Mutating a nanobody against an Acb2/Tad1 hairpin domain protein

The target was the Acb2/Tad1 hairpin domain-containing protein from Candidatus Saccharibacteria.

Target sequence: MKIKFQTGGTATTERNGVFIEDLLIVAYAKLAGYNRELPCRENSVALTKIEEAIMWLANRKAEREARGVYGTEKR

Starting nanobody, numbered sequentially: QVQLQESGGGLVQPGGSLRLSCAASGDVSSILYMGWYRQSPGKQRELVATIFYTGNTHHVYSVKGRFTISRENAKNAWYLQMNSLKPEDTGVYYCHALSLSARQSWGQGTQVTVSS

Predicted structure:
Amino acid sequence: MKIKFQTGGTATTERNGVFIEDLLIVAYAKLAGYNRELPCRENSVALTKIEEAIMWLANRKAEREARGVYGTEKR
Amino acid sequence: QVQLQESGGGLVQPGGSLRLSCAASGDVSSILYMGWYRQSPGKQRELVATIFYTGNTHHVYSVKGRFTISRENAKNAWYLQMNSLKPEDTGVYYCHALSLSARQSWGQGTQVTVSS
Repeated sequence: MKIKFQTGGTATTERNGVFIEDLLIVAYAKLAGYNRELPCRENSVALTKIEEAIMWLANRKAEREARGVYGTEKR
Repeated sequence: QVQLQESGGGLVQPGGSLRLSCAASGDVSSILYMGWYRQSPGKQRELVATIFYTGNTHHVYSVKGRFTISRENAKNAWYLQMNSLKPEDTGVYYCHALSLSARQSWGQGTQVTVSS
């Protein structure tokens, strides 16, 4: 399996790959499906941690958008 | 497939309140989380709040304490209670869902205008 990550900022380059957030969303969806079929504490805790990771990356994106740098290579 | 329909937008004065609704139909049992996004004129669509199937919620810093996302499972409906509205909250608000197959669904949007 090969995964191509987005190269270039989306403000200056068309979409050509995935972001880390996309992988977290896919992993979350898959693990949630497993935990629905066979619930266990470890999977439930892992889901919560993935939710937190998604939320932190969303916060970073929102902060960068407020500064006008989202989709660029600027920090 | 999941279909989403927003409602509840409108014109409101600064400091006012609105409650947005998102009704889901189709394969609603597959929904893992719902989010509200907004798009202000000339800007990219941005996340406002998320509620996960676990009940955990997230609100971006600019709305925390003012907006509250919630759900009503019996009606397959999600809500965004917006209090203490400011002109910068003006925009089109979209309902968003992530499903078990990692499929994403969007509503058509509802306009919120905060103006004196």

The structures and binding effects here, however plausible, were computed rather than measured.

Introducing L32H into the binder's CDR1 was predicted to lower binding. The leucine had rested against target Y28, A29 and A32, and with histidine the complex could not be modelled with confidence. A polar ring probably suited that nonpolar patch poorly.

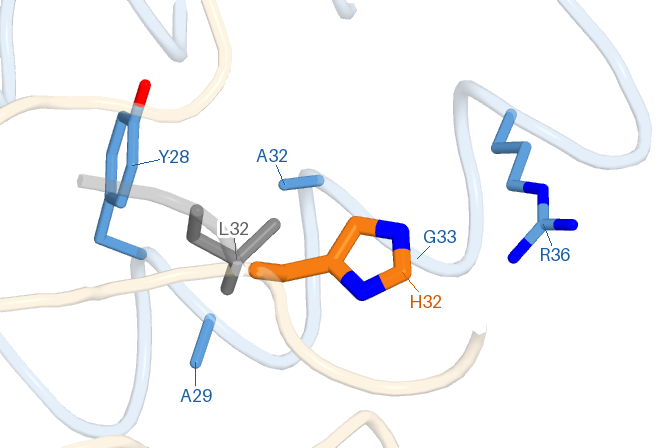
L32H near target Y28, A29 and A32, with the old side chain gray, the new one orange and target residues blue. Here and below, any dashes link polar atoms that lie close in one sampled model; only those that persist from model to model count as bonds in the text.

Swapping in L32Q gave a weaker predicted binder. Again no reliable binding mode emerged. Glutamine is more flexible than histidine, which suggested that polarity in a side chain this large was the shared problem.

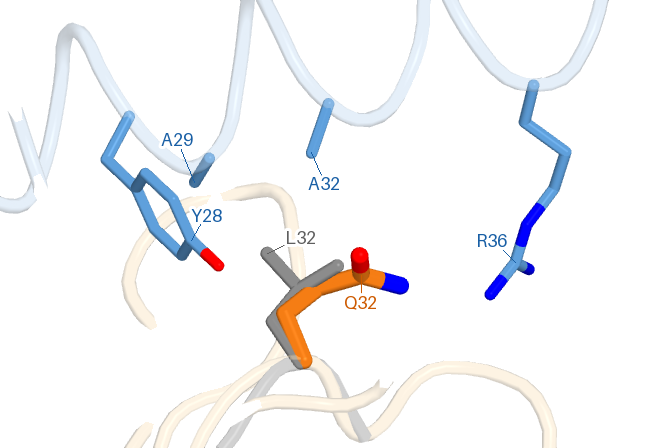
L32Q laid onto the earlier design's pose, near target Y28, A29 and A32.

The predicted affinity with L98F, in CDR3, trailed that of the incumbent, still the starting design. Leucine had sat against target I25, whereas the mutant could not be placed reliably. Phenylalanine is also hydrophobic, so its size or shape was the likelier trouble.

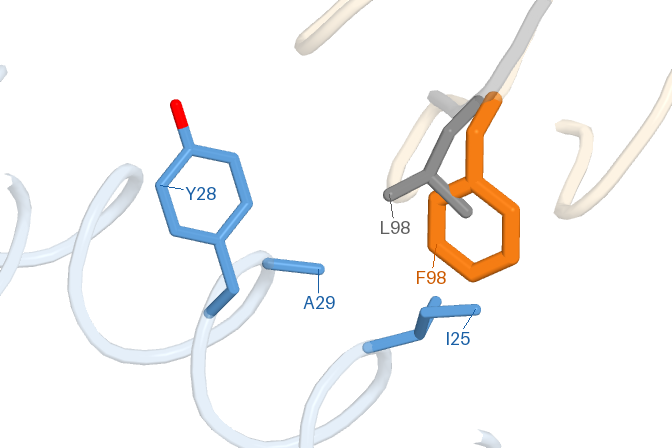
L98F laid onto the earlier design's pose, beside target I25, Y28 and A29.

For I31M with L100N, the model reported essentially unaltered binding. Binder I31 had no stable contact, and methionine only grazed target R36. In CDR3, L100 had brushed target A29, A32, G33 and R36, while asparagine made a backbone hydrogen bond with target K30. Binder Y33, F52 and Y53 also gained contacts, but with no net benefit, neither mutation was kept.

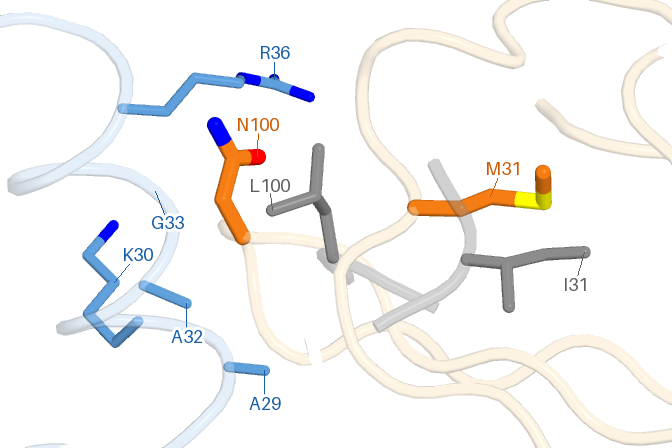
I31M and L100N near target K30, A32 and R36.

Introducing F52Y in CDR2 left predicted binding about the same. The ring still met target Y28 and E51 but lost M55, and binder Y53 slipped off target Y28. The added hydroxyl seemed tolerable but offered no advantage.

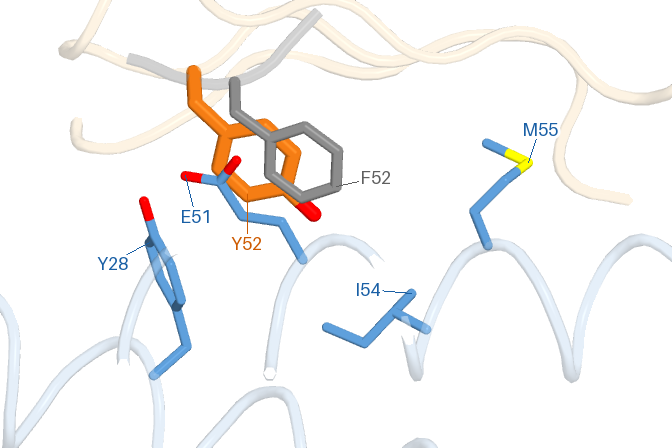
F52Y among target Y28, E51, I54 and M55.

Swapping in H58A, also in CDR2, made a stronger predicted binder and the new incumbent. Alanine kept the contact with target M55 but gave up histidine's hydrogen bond to target N59. Meanwhile, binder K43 reached target E65, and binder Q44 and R45 formed backbone hydrogen bonds with target E65 and K61, respectively. Removing the ring apparently let the framework settle against the target helix.

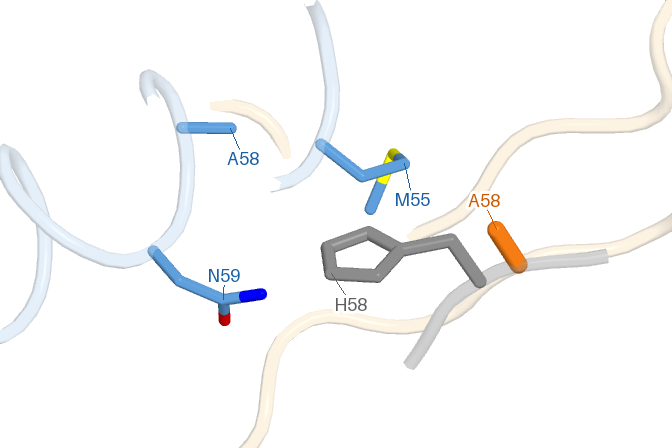
H58A beside target M55, A58 and N59.

The computed affinity with Y33F, in CDR1, roughly equalled the incumbent's. Phenylalanine kept tyrosine's contact with target Y28 and added I25. The hydroxyl looked dispensable, and the mutation was not retained.

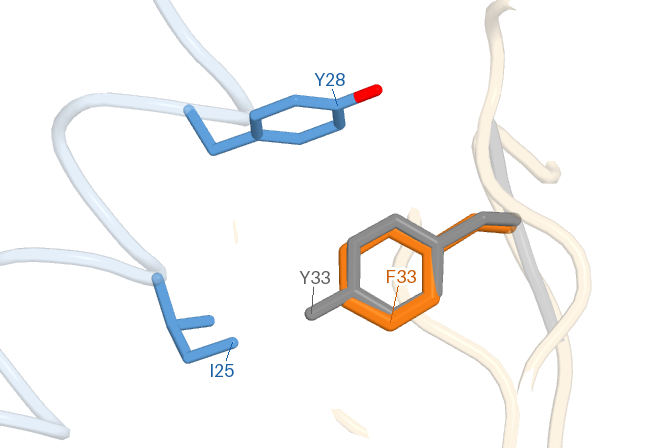
Y33F beside target I25 and Y28.

For Y53H, in CDR2, the model reported severely impaired binding. Tyrosine had lain against target Y28, A32, R36 and L47, with a backbone hydrogen bond to Y28. The mutant had no dependable pose, perhaps because histidine neither covered that surface as well nor offered a negative charge to the arginine.

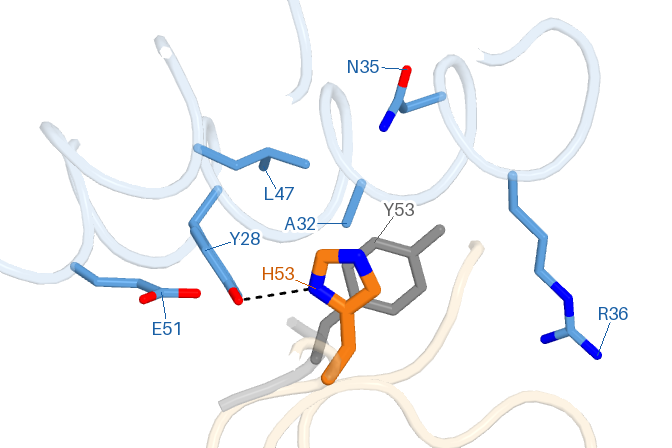
Y53H among target Y28, A32, R36 and L47.

Introducing Q104V in CDR3 was predicted to reduce binding. Glutamine had only skimmed target I25, and valine made no lasting contact. Binder K43 lost target E65, and binder Y53 lost target R36 and its hydrogen bond to Y28. The local contacts did not explain these distant losses.

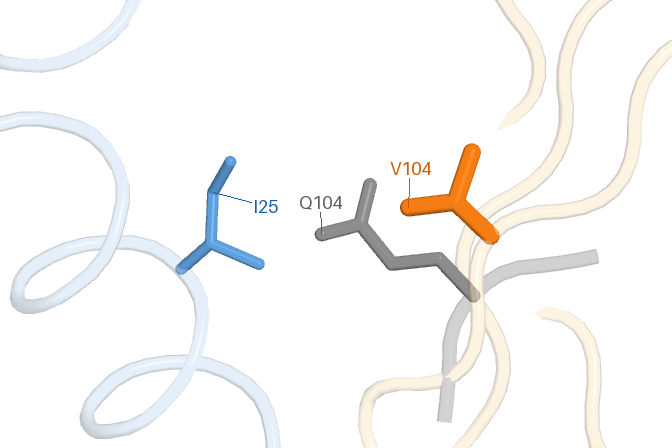
Q104V near target I25.

Swapping in L32A produced a stronger predicted binder, which became the incumbent. Leucine had touched target A29 and A32. Alanine made no consistent contact, but binder L100 now rested on target A32. Taken with the histidine and glutamine mutants, this suggested that a small nonpolar residue suited the position by leaving room for its neighbours.

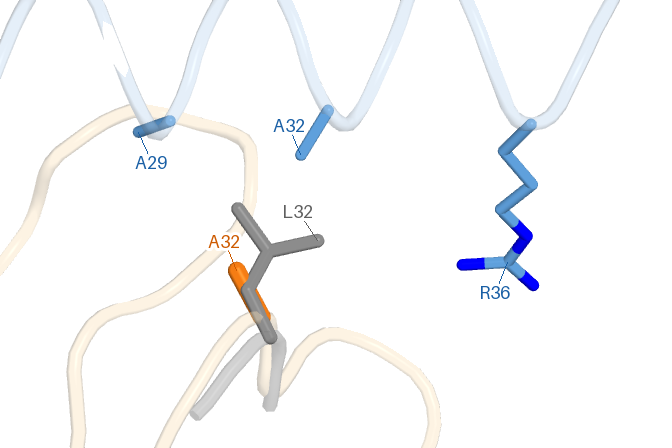
L32A near target A29, A32 and R36.

The predicted affinity with Y33I about matched the incumbent's. Isoleucine touched target Y28 just as tyrosine had, so an aromatic ring seemed unnecessary here. Tyrosine stayed.

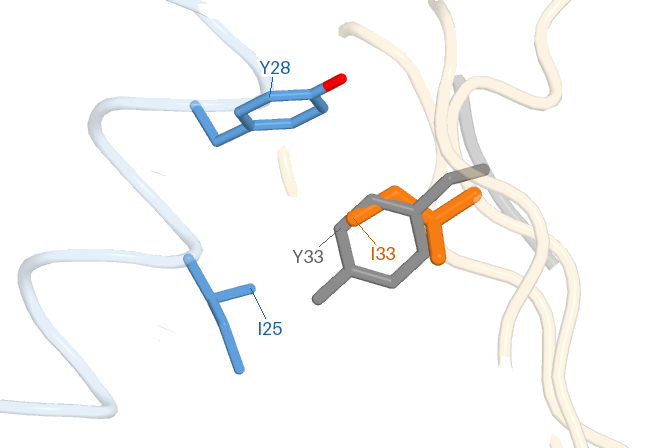
Y33I beside target I25 and Y28.

For the reversion A58H, the model reported impaired binding. Histidine regained its hydrogen bond to target N59, and a few contacts appeared elsewhere, but binder K43, R45 and L47 lost their links to target E65, K61 and M55, respectively. This supported the idea that seating the framework mattered more than that hydrogen bond.

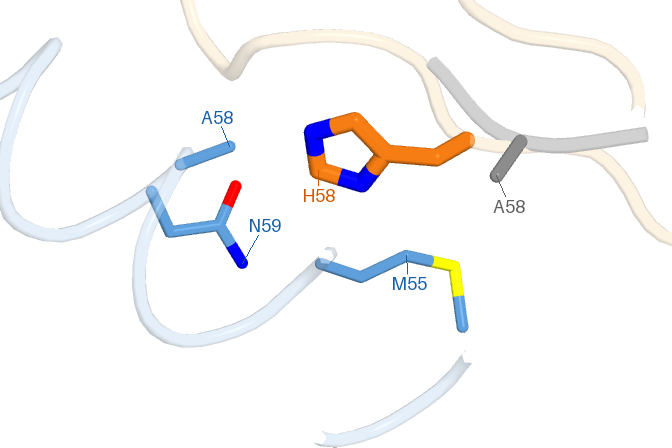
A58H beside target M55, A58 and N59.

Introducing Y33L with Y53P was predicted to lower binding sharply. Both tyrosines had touched target Y28, and the mutant gave no trustworthy pose. Proline, which constrains the backbone and lacks an amide hydrogen, was the likelier culprit given the tolerance seen at binder position 33, but neither mutation was tested alone.

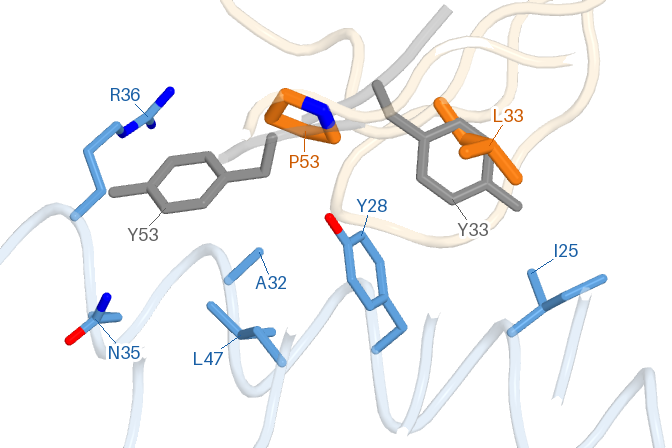
Y33L and Y53P near target I25, Y28, A32 and R36.

Swapping in F52N left a much weaker predicted binder. Phenylalanine had spanned target Y28, E51, I54 and M55, while asparagine reached only E51, hydrogen bonding to it. Binder Y53 also lost target Y28 and A32, although binder I31 gained a backbone hydrogen bond to target R36. Since tyrosine had been tolerated, a large ring seemed to be what this largely hydrophobic surface needed.

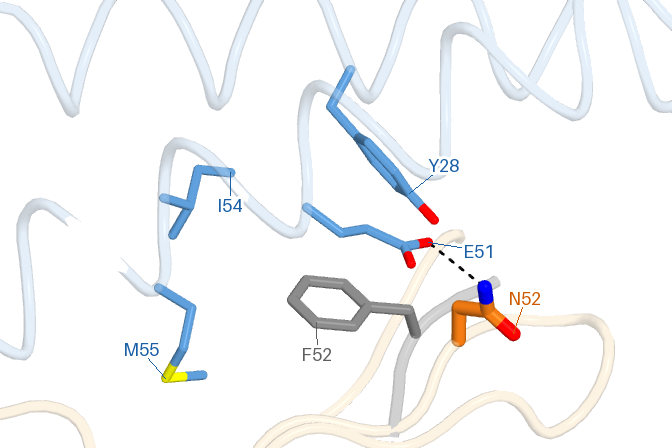
F52N among target Y28, E51, I54 and M55.

The computed affinity with T54I, in CDR2, fell below the incumbent's. Threonine had touched target L47 and hydrogen bonded to target E51. Isoleucine kept only a plain contact with E51, probably leaving the carboxylate short of a partner.

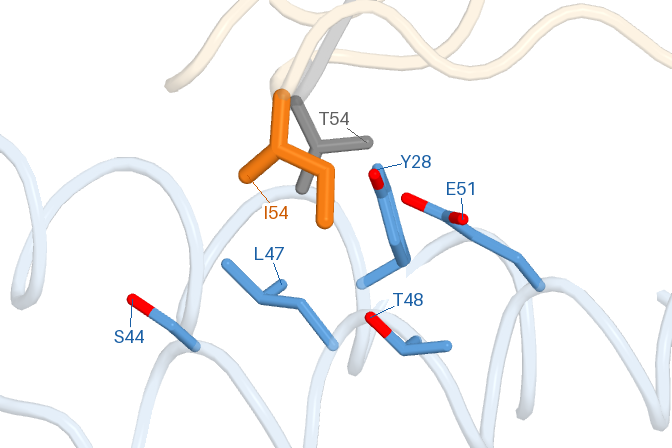
T54I near target L47 and E51.

For A58H with L100F, the model reported greatly impaired binding. Histidine again bonded to target N59 while the same framework contacts disappeared. Phenylalanine kept leucine's contacts with target A32 and R36 and added G33. The drop exceeded that of A58H alone, suggesting that the extra bulk at binder position 100 hurt too, at least in this combination.

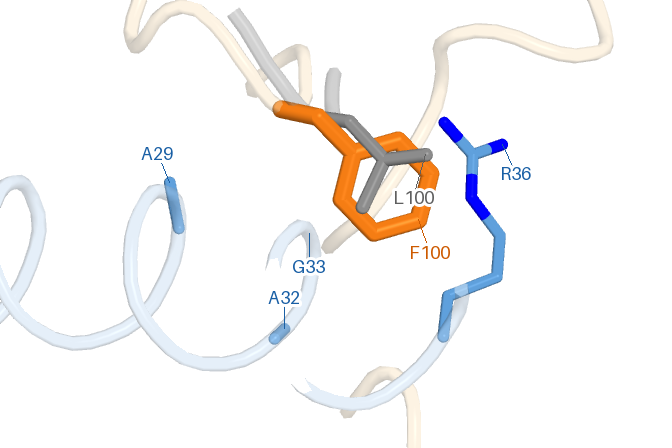
L100F near target A29, A32, G33 and R36.

Introducing N56L in CDR2 was predicted to cut binding substantially. Asparagine's hydrogen bond to target E51 gave way to simple contact. As with T54I, a greasy side chain probably shielded the charge from water without satisfying it.

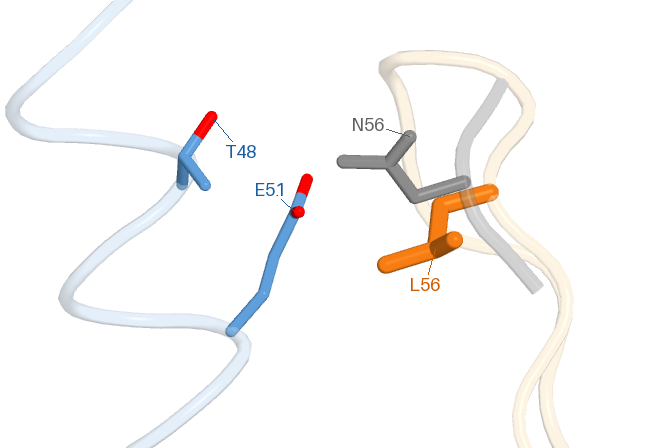
N56L near target T48 and E51.

Swapping in Y53M gave a weaker predicted binder. Methionine kept the backbone hydrogen bond to target Y28 and the contacts with A32 and R36, but no longer lay against Y28 or L47. Binder F52 lost target I54, and binder L100 shifted from target R36 to G33. The neutral chain seemingly covered less surface with nothing to compensate.

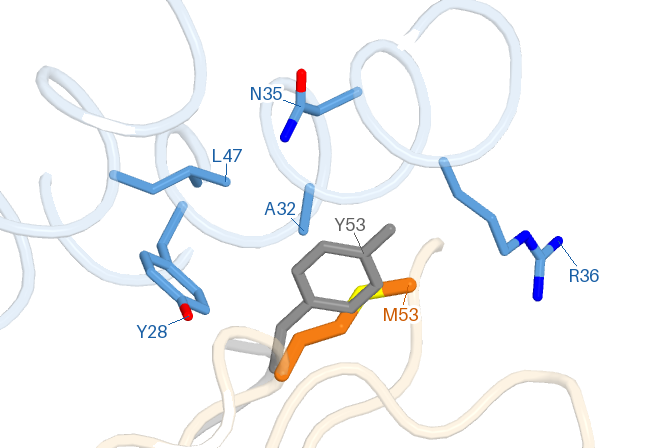
Y53M among target Y28, A32, R36 and L47.

The predicted affinity with Y33M and Y53E exceeded the incumbent's, and both were kept. Methionine traded target Y28 for I25. Glutamate lost target L47 but preserved tyrosine's other contacts and added a salt bridge to target R36, which also gained a backbone hydrogen bond with binder I31. Charge pairing was a plausible cause, though neither mutation was isolated.

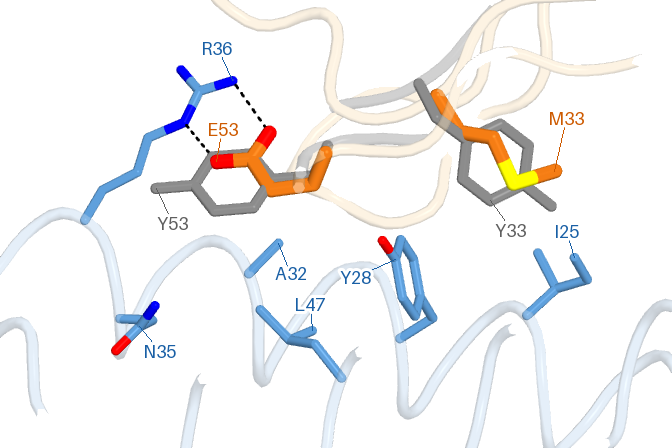
Y33M and Y53E near target I25, Y28, A32 and R36.

That mutant, carrying L32A, Y33M, Y53E and H58A, was the best overall, with a confidently modelled interface and far better predicted binding than the start.

Final sequence: QVQLQESGGGLVQPGGSLRLSCAASGDVSSIAMMGWYRQSPGKQRELVATIFETGNTAHVYSVKGRFTISRENAKNAWYLQMNSLKPEDTGVYYCHALSLSARQSWGQGTQVTVSS

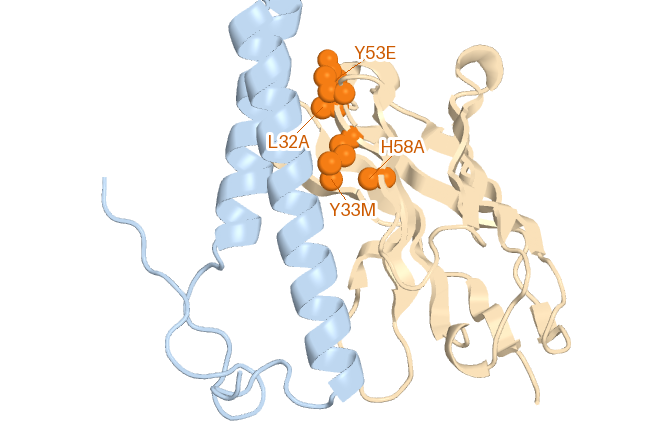
The final complex, with the target pale blue, the binder pale orange and side chains that differ from the start as orange spheres.

For this target, the predictions favored an interface centred on CDR2: an aromatic ring at binder position 52 over target Y28, I54 and M55, and hydrogen-bonding side chains at binder 54 and 56 for target E51. At binder 53, tyrosine served, and glutamate facing target R36 did better when paired with methionine at 33, a position that tolerated several hydrophobic residues. Alanine was favored at binder 32 and 58, the latter apparently letting the framework reach target K61 and E65. Binder L98, against target I25 and A29, and Q104 were best left alone.

The predictions disfavored large polar residues at binder 32, histidine at 58, greasy replacements at 54 or 56, losing the ring at 52, and histidine, methionine or probably proline at 53. They also argued against phenylalanine at binder 98 and, less certainly, at 100.